Target, a DUF6907 domain-containing protein from Nocardioides sp.: MNAPSHPGLGSDDACPPWCRRDHTAGDHPEDRHHQSSAHLVAMVTGRPTLDPDDQAQPVSAVIRLVRRLGSETTWLELLSEEGPEVRLVVTTESARRLLLDVQRLLTTAET

Starting nanobody, numbered sequentially along its chain: EVQLVESGGGLVQAGGSLRLSCVASGIILEEEMMAWYRQPPGNERDWVATILDERIKYADSVKGRFTVSRDNAKNTLYLQMNSLEPEDTATYYCWDMFENIWGQGTLVTVSS

The predicted pose of the binder on its target:
């Protein structure tokens, strides 16, 4: 896909379709990230134990895509909104691999 | 480079109030998932509050007494602490969760 060309060196500066940030005139240097909308995920976390009264805790987490301006690397972040903190920040390539491996593992754990 | 600098700590009597600031550079706070944590003397860091956009979550121990806010023009995150108790004595930190960057902290001492 090479039909469109960007004037100057700004092709890596263009907003991807998932970016919700407004990068119009006057962007501060610290405003060098593309970010998607936040997706909320309800999760149950806890310490899995042999006790049937496991201390499972419902938490909300946020999933977003983030890419620094001028970078080719896009990150997926999964961050809890509550303590204890959950923090996962990986490249989208790693996230895709993780998704496939988790899906395969879960298939073996069911049916 | 992302930097976070907390300020506004000090000595206050129980029942008093303080306002903490976290000034950021290298990011735009408005769109970051940010948190306040505190570390009581000799103890582990405890979660205080988390903010993303208009969603703010507080630890049960501070609900109703602490309020998080932002000033986007100053790229500054605030923690308004009211009805302070001696158990609130700690070093308070702000945290940029995506960048995994912490400030150096500001000490709050609440005397009885």
């Amino acid at each position: 896909m090479n039909a469109p060309s960007h004037p100057g060196l700004g092709s890596d500066d263009a907003c991807p379709p998932w970016c919700r940030r407004d990068h119009t005139a006057g962007d501060h240097p610290e405003d060098r990230h593309h970010q998607s909308s936040a997706h909320l995920v309800a999760m149950v976390t806890g310490r899995p134990t042999l006790d049937p009264d496991d201390q499972a805790q419902p938490v909300s987490a946020v999933i977003r895509l983030v890419r620094r301006l001028g970078s080719e690397t896009t990150w997926l972040e999964l961050l809890s909104e509550e303590g204890p903190e959950v923090r996962l920040v990986v490249t989208t390539e790693s996230a895709r691999r993780l998704l496939l491996d988790v899906q395969r593992l879960l298939t073996t754990a069911e049916t | 480079e992302v930097q976070l600098v907390e300020s506004g700590g000090g000595l206050v009597q129980a029942g008093g109030s303080l306002r903490l600031s976290c000034v950021a550079s290298g990011i735009i706070l408005e769109e970051e998932m940010m948190a306040w944590y505190r570390q009581p003397p000799g103890n582990e860091r405890d979660w205080v509050a988390t903010i993303l956009d208009e969603r703010i979550k507080y630890a049960d121990s501070v609900k109703g007494r602490f309020t998080v806010s932002r000033d986007n023009a100053k790229n500054t995150l605030y923690l308004q602490m009211n009805s302070l108790e001696p158990e609130d004595t700690a070093t308070y930190y702000c945290w940029d969760m995506f960048e995994n960057i912490w400030g150096q902290g500001t000490l709050v001492t609440v005397s009885s």

All complexes here are modeled, and every binding outcome is predicted from them rather than measured.

## Mutant 1

What happens when the nanobody has phenylalanine in place of Leu52 and arginine in place of Trp95?

Prediction: Computed binding goes up sharply, making this mutant the incumbent, the design that later mutants are built on and compared with until one beats it. Phe52 keeps leucine's contact with target Val62 and also reaches Ala38. Arg95 forms a salt bridge with target Glu85, where tryptophan only packed, though it lies near the target's positive Arg87. Fuller packing, charge pairing or both may be responsible.

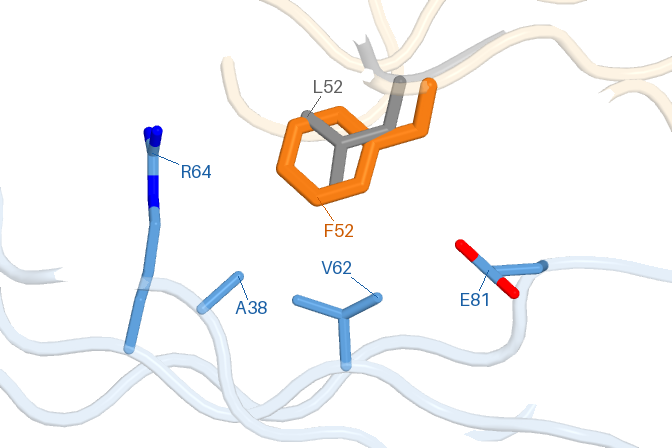
Phenylalanine (orange) in place of Leu52 (gray), with target Ala38, Val62, Arg64 and Glu81 in blue. Each close-up shows one of several predicted models, with close polar atoms joined by dashes; some don't hold up in repeat predictions, and the text doesn't count them.

## Mutant 2

What follows from aspartate in place of Glu31, lysine in place of Met97 and leucine in place of Phe98?

Prediction: This is a better predicted binder and becomes the incumbent. Binder Asp31 keeps the salt bridge to target Arg21 and adds hydrogen bonds to Gln35 and Arg64. Lys97 trades packing against target Leu79 for a hydrogen bond to the Ser80 backbone. Leu98 lies against target Val66, Glu77 and Val89, a largely nonpolar patch that plausibly suits it. No mutation can be credited alone.

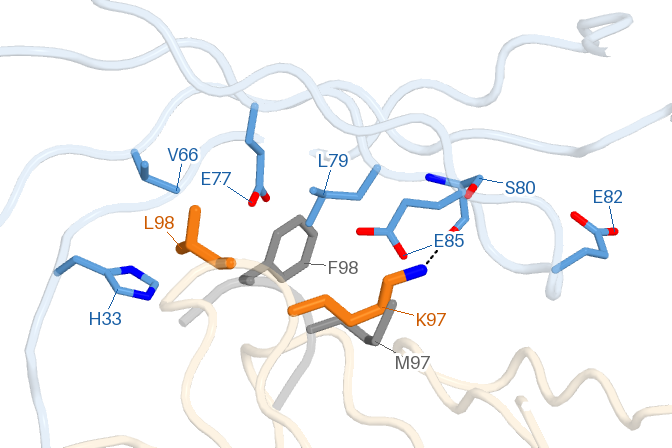
Leucine in place of Phe98 and lysine in place of Met97, near target Val66, Glu77, Leu79 and Ser80.

## Mutant 3

How does the binder fare with tyrosine in place of Asp31, arginine in place of Thr50 and leucine in place of Arg55?

Prediction: It is predicted to bind far worse. The mutant cannot be placed reliably, so its contacts are unknown. It removes the charges that paired with target Arg21 and Glu81, along with threonine's hydrogen bond to the Glu81 backbone, all plausible costs.

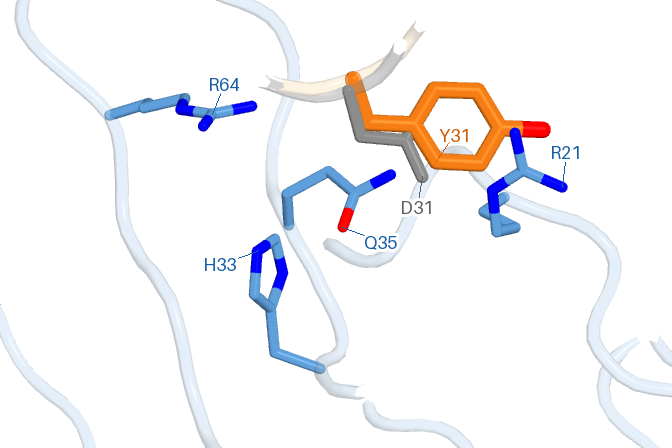
Tyrosine in place of Asp31, overlaid on the incumbent's pose beside target Arg21, Gln35 and Arg64.

## Mutant 4

What about asparagine in place of Phe52, phenylalanine in place of Leu98 and glycine in place of Glu99?

Prediction: Predicted binding is greatly reduced. Asn52 hydrogen-bonds to target Glu81 but gives up the ring's packing against Ala38, Val62 and Arg64. Phe98 meets target Leu79 instead of Val66 and Val89. Since Glu99 had only glancing contacts, lost nonpolar packing seems the likelier cause.

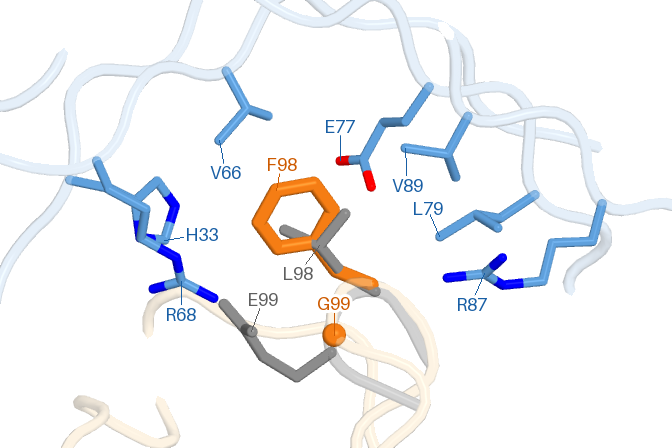
Phenylalanine in place of Leu98 and glycine in place of Glu99, near target Val66, Leu79, Arg87 and Val89.

## Mutant 5

What comes of asparagine in place of Ile27, serine in place of Ile28, threonine in place of Glu32 and tyrosine in place of Arg95?

Prediction: Computed binding goes down. Ile28 rested against target Arg21, His28, Glu30 and Asp31, a surface that small serine only grazes. Thr32 loses the hydrogen bond to target His33, and neutral Tyr95 loses the salt bridge to Glu85. Any of these could matter, while position 27 makes little contact either way.

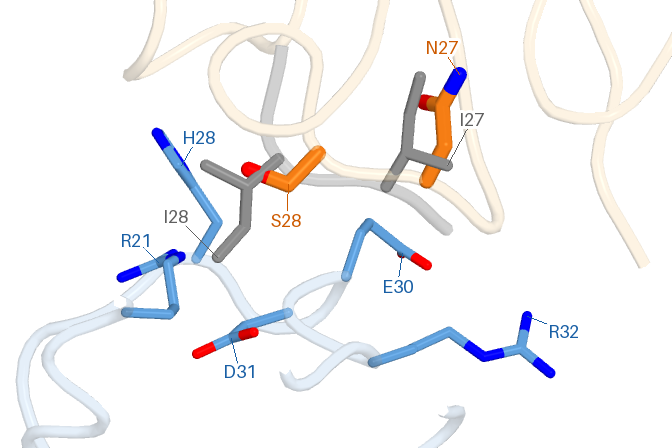
Serine in place of Ile28 and asparagine in place of Ile27, near target Arg21, His28 and Glu30.

## Mutant 6

What is the effect of leucine in place of Ile27, glutamine in place of Asp53 and aspartate in place of Glu99?

Prediction: Predicted binding is essentially unchanged, so the incumbent stays. Leu27 packs against target Arg32 and Asp99 forms a salt bridge with it, where their predecessors only brushed it. Position 53 stays peripheral, and binder Asn100 loses its packing against target Arg87. The contacts do not clearly explain the lack of a gain.

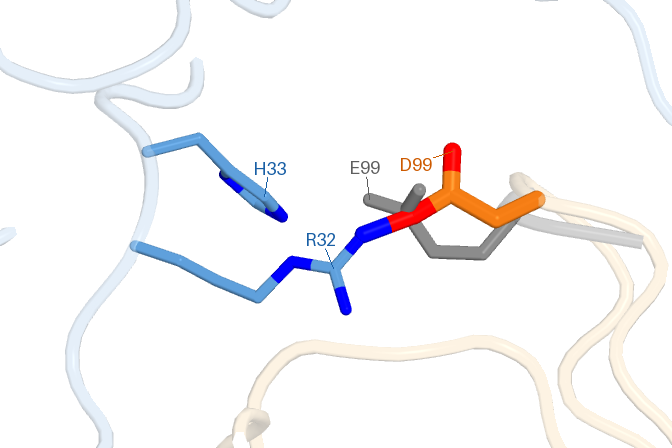
Aspartate in place of Glu99, with target Arg32 and His33.

## Mutant 7

How do glutamate in place of Gly26, tryptophan in place of Asp31, glutamate in place of Met33 and aspartate in place of Glu99 perform?

Prediction: The combination is predicted to be very harmful. No dependable pose emerges, leaving only the old contacts as clues. Tryptophan cannot form aspartate's salt bridge to target Arg21, and Glu33 would put a negative charge beside target Val62, Leu79 and Glu81, probably a poor setting for it.

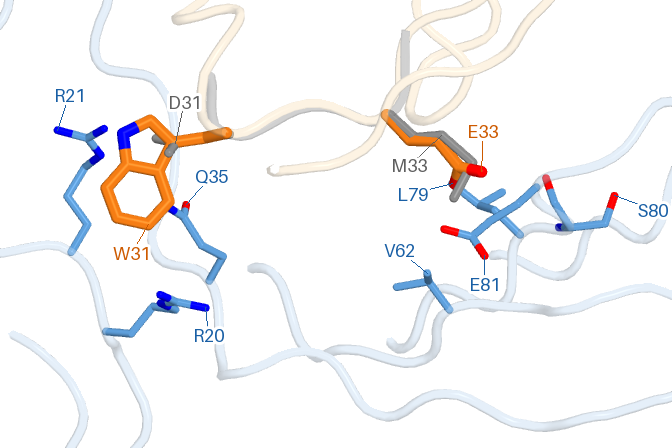
Tryptophan in place of Asp31 and glutamate in place of Met33, overlaid on the incumbent's pose near target Arg21, Val62, Leu79 and Glu81.

## Mutant 8

What results from serine in place of Gly26, glutamine in place of Asp31, glutamine in place of Lys97 and arginine in place of Asn100?

Prediction: The result is a much poorer predicted binder. Gln31 keeps a backbone hydrogen bond to target Arg64 but lets go of Arg21 and Gln35. Ser26 and Gln97 lose their predecessors' hydrogen bonds, and Arg100 sits close to target Arg87, where the like charges may repel.

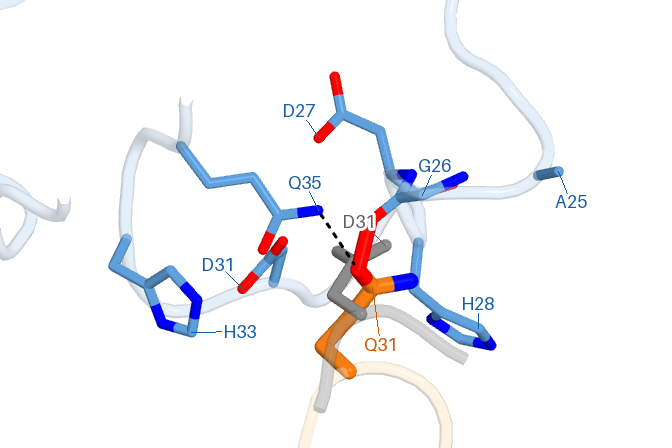
Glutamine in place of binder Asp31, near target His28, Asp31, His33 and Gln35.

## Mutant 9

What about leucine in place of Ile27, valine in place of Leu29, isoleucine in place of Met34 and aspartate in place of Glu99?

Prediction: Predicted binding is improved, and this mutant becomes the incumbent. Leu27, Asp99 and the unchanged binder Glu32 now converge on target Arg32, the leucine by packing and the acids through salt bridges. Leu27 also makes a backbone-to-backbone hydrogen bond with target Glu30.

Mutant 6 had Leu27 and Asp99 without gaining, so the difference lies with Val29, Ile34 or keeping Asp53. Neither Val29 nor Ile34 contacts the target steadily, but they might help shape the first binding loop, CDR1.

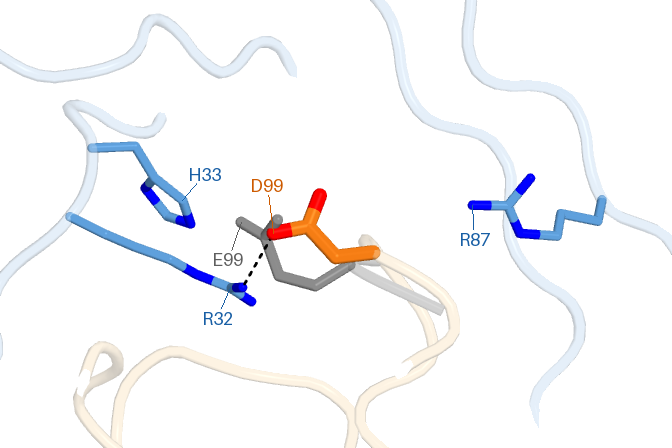
Aspartate in place of Glu99, with target Arg32, His33 and Arg87.

## Mutant 10

What happens with isoleucine in place of Leu27, aspartate in place of Glu32, asparagine in place of Thr50 and lysine in place of Leu98?

Prediction: The mutant is predicted to bind worse. Ile27 loses leucine's hold on target Glu30 and Arg32. Asp32 still pairs with target Arg64 but is perhaps too short for Arg32 and His33. Asn50 drops the hydrogen bond to target Glu81, and Lys98 the packing against Val89.

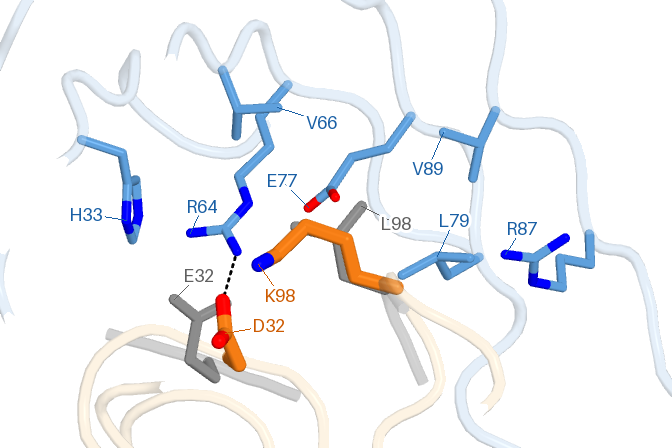
Lysine in place of Leu98 and aspartate in place of Glu32, near target His33, Arg64, Val66 and Val89.

## Mutant 11

How does the binder respond to isoleucine in place of Gly26 and leucine in place of Asp96?

Prediction: Computed binding goes down. Ile26 packs against target Arg32, but binder Leu27 stops doing so, and both positions lose their backbone hydrogen bonds to target Glu30. Leu96 gives up a salt bridge to Arg32. The new packing apparently does not cover these losses.

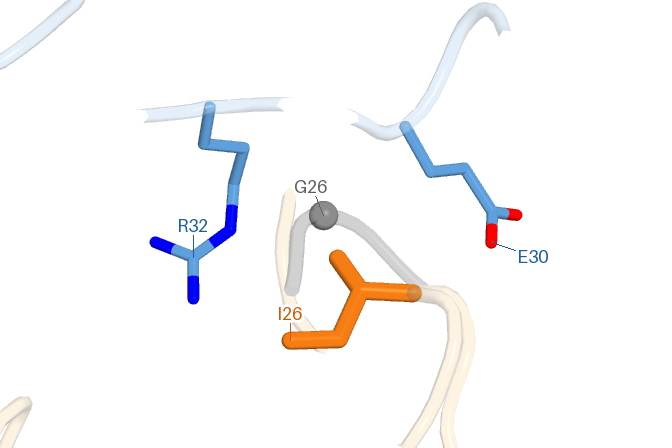
Isoleucine in place of Gly26, with target Glu30 and Arg32.

## Mutant 12

What follows from glutamate in place of Leu27, proline in place of Glu32 and isoleucine in place of Asp99?

Prediction: Together they are predicted to be very harmful. All three former residues engaged target Arg32, and no replacement does. Pro32 also forfeits the salt bridge to target Arg64 and the hydrogen bond to His33. Binder Gly26 and Ile28 lose contacts too, suggesting a wider loosening of CDR1.

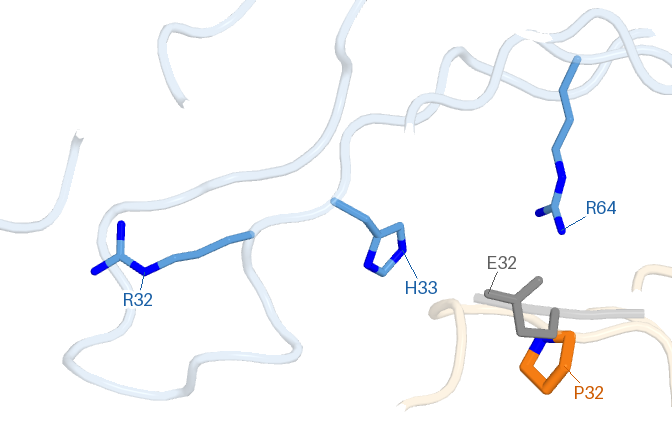
Proline in place of Glu32, with target Arg32, His33 and Arg64.

## Mutant 13

What comes of lysine in place of Leu27, valine in place of Asp31, methionine in place of Phe52 and tryptophan in place of Arg55?

Prediction: This is a far poorer predicted binder. Its placement is too uncertain for contacts to be read. Plausibly it suffers from losing the salt bridges to target Arg21 and Glu81, and from bringing a positive lysine toward target Arg32.

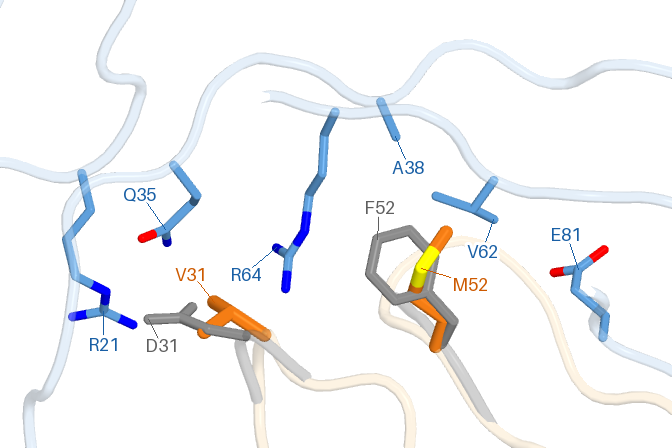
Valine in place of Asp31 and methionine in place of Phe52, overlaid on the incumbent's pose near target Arg21, Gln35, Ala38 and Val62.

## Mutant 14

What is the effect of glutamine in place of Gly26, aspartate in place of Glu30, glycine in place of Arg55 and glutamine in place of Asn100?

Prediction: Computed binding drops steeply. Arg55 packed against target Leu40, hydrogen-bonded to Ser60 and paired with Glu81, and glycine replaces none of this. Binder Asp30 loses the salt bridge to target Arg21, and Gln26 the backbone hydrogen bond to target Glu30. Closer contact between Gln100 and target Arg87 appears insufficient to compensate.

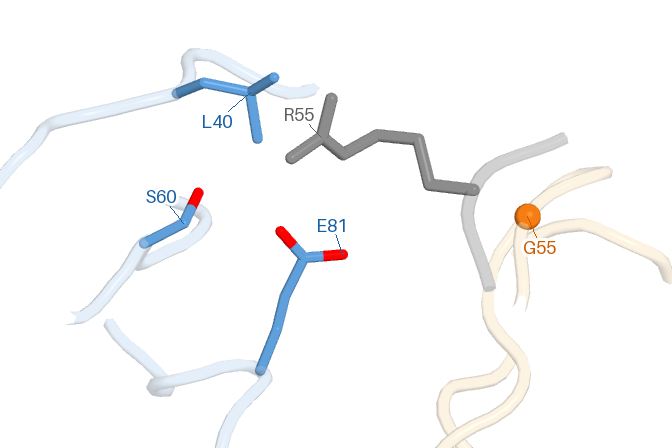
Glycine in place of Arg55, with target Leu40, Ser60 and Glu81.

## Mutant 15

How do tryptophan in place of Leu27, serine in place of Asp31 and histidine in place of Leu98 fare?

Prediction: Predicted binding is reduced. Trp27 spreads over target Pro29, Glu30 and Arg32 but lacks leucine's backbone hydrogen bond. His98 hydrogen-bonds to target Arg64 and Glu77 while leaving Val66 and Val89. Ser31 retains none of aspartate's network, a loss that may outweigh the new contacts.

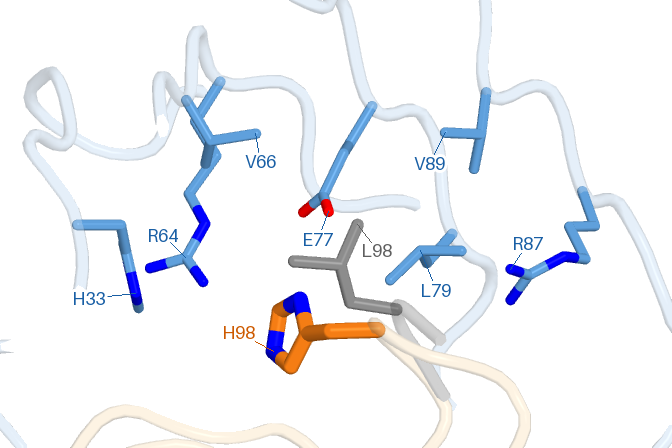
Histidine in place of Leu98, near target Arg64, Val66, Glu77 and Val89.

## Mutant 16

What results from proline in place of Glu30, glutamate in place of Asp31, tyrosine in place of Phe52 and glutamate in place of Asp99?

Prediction: The set is predicted to be harmful. Glu31 still pairs with target Arg21, and Tyr52 gains hydrogen bonds to target Arg64 and Glu77 while leaving Ala38. However, Pro30 loses a salt bridge to Arg21, and Glu99 loses one to target Arg32. Glutamate at 99 missed that pairing earlier too, suggesting that length matters as well as charge.

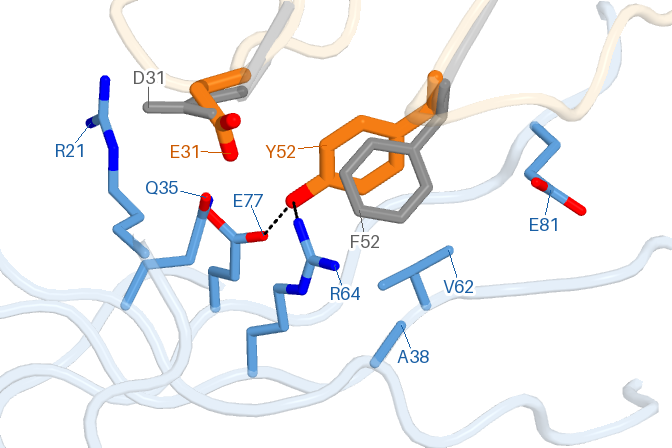
Glutamate in place of Asp31 and tyrosine in place of Phe52, near target Arg21, Gln35, Arg64 and Glu77.

## Mutant 17

What happens with phenylalanine in place of Leu27, threonine in place of Glu30, lysine in place of Arg55 and lysine in place of Arg95?

Prediction: The mutant is predicted to bind much worse. The lysines preserve the salt bridges to target Glu81 and Glu85, but Lys55 misses target Leu40 and Ser60. Phe27 only skims target Glu30 and Arg32. Thr30 makes a backbone hydrogen bond to target Arg21, which loses its salt bridges to binder positions 30 and 31. The cost may be spread across these sites.

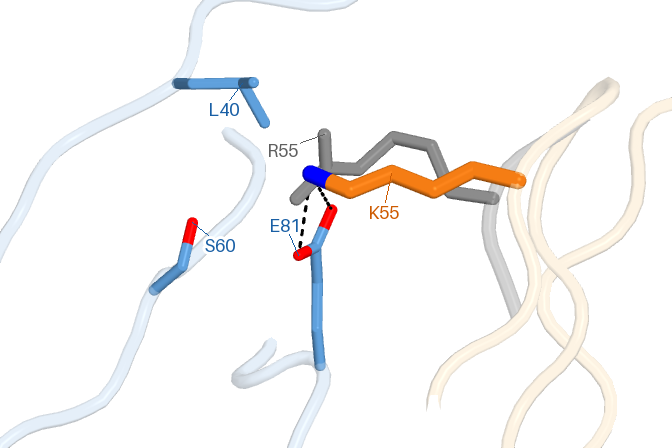
Lysine in place of Arg55, with target Leu40, Ser60 and Glu81.

## What the predictions favor

The best design overall is mutant 9, which carries forward the mutations of mutants 1 and 2 and is predicted to bind far better than the starting nanobody.

Its sequence: EVQLVESGGGLVQAGGSLRLSCVASGLIVEDEMIAWYRQPPGNERDWVATIFDERIKYADSVKGRFTVSRDNAKNTLYLQMNSLEPEDTATYYCRDKLDNIWGQGTLVTVSS

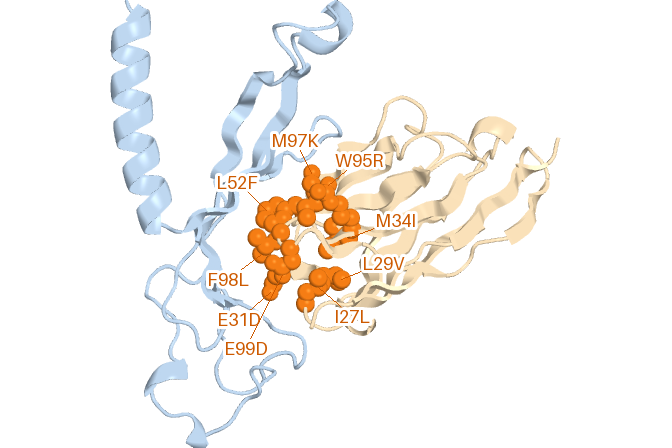
The final complex, with the target pale blue, the binder pale orange and side chains that differ from the start as orange spheres.

Because mutations always came in groups, preferences at single positions are inferences. The predictions favor acidic binder residues facing the target's arginines: Glu30 and Asp31 for target Arg21, Glu32 for target Arg32 and Arg64, and Asp96 and Asp99 for target Arg32. The target's acidic loop calls for the opposite charge, with binder Arg55, Lys57 and Arg95 meeting its Glu81, Glu82 and Glu85, while binder Thr50 and Lys97 hydrogen-bond to the nearby backbone.

Nonpolar side chains are favored on the target's strands, where binder Met33, Phe52 and Leu98 cover target Val62, Val66, Leu79 and Val89. Binder Gly26, Leu27 and Ile28 hold the loop around target Glu30 through backbone hydrogen bonds and packing.

The predictions argue against replacing binder Asp31, Arg55 or Gly26, since every mutant that did so fell behind, and against polar or charged residues at binder positions 28, 33, 52 and 98. Even swaps that preserve charge deserve caution, because this target appears to need side chains of suitable length and shape as well.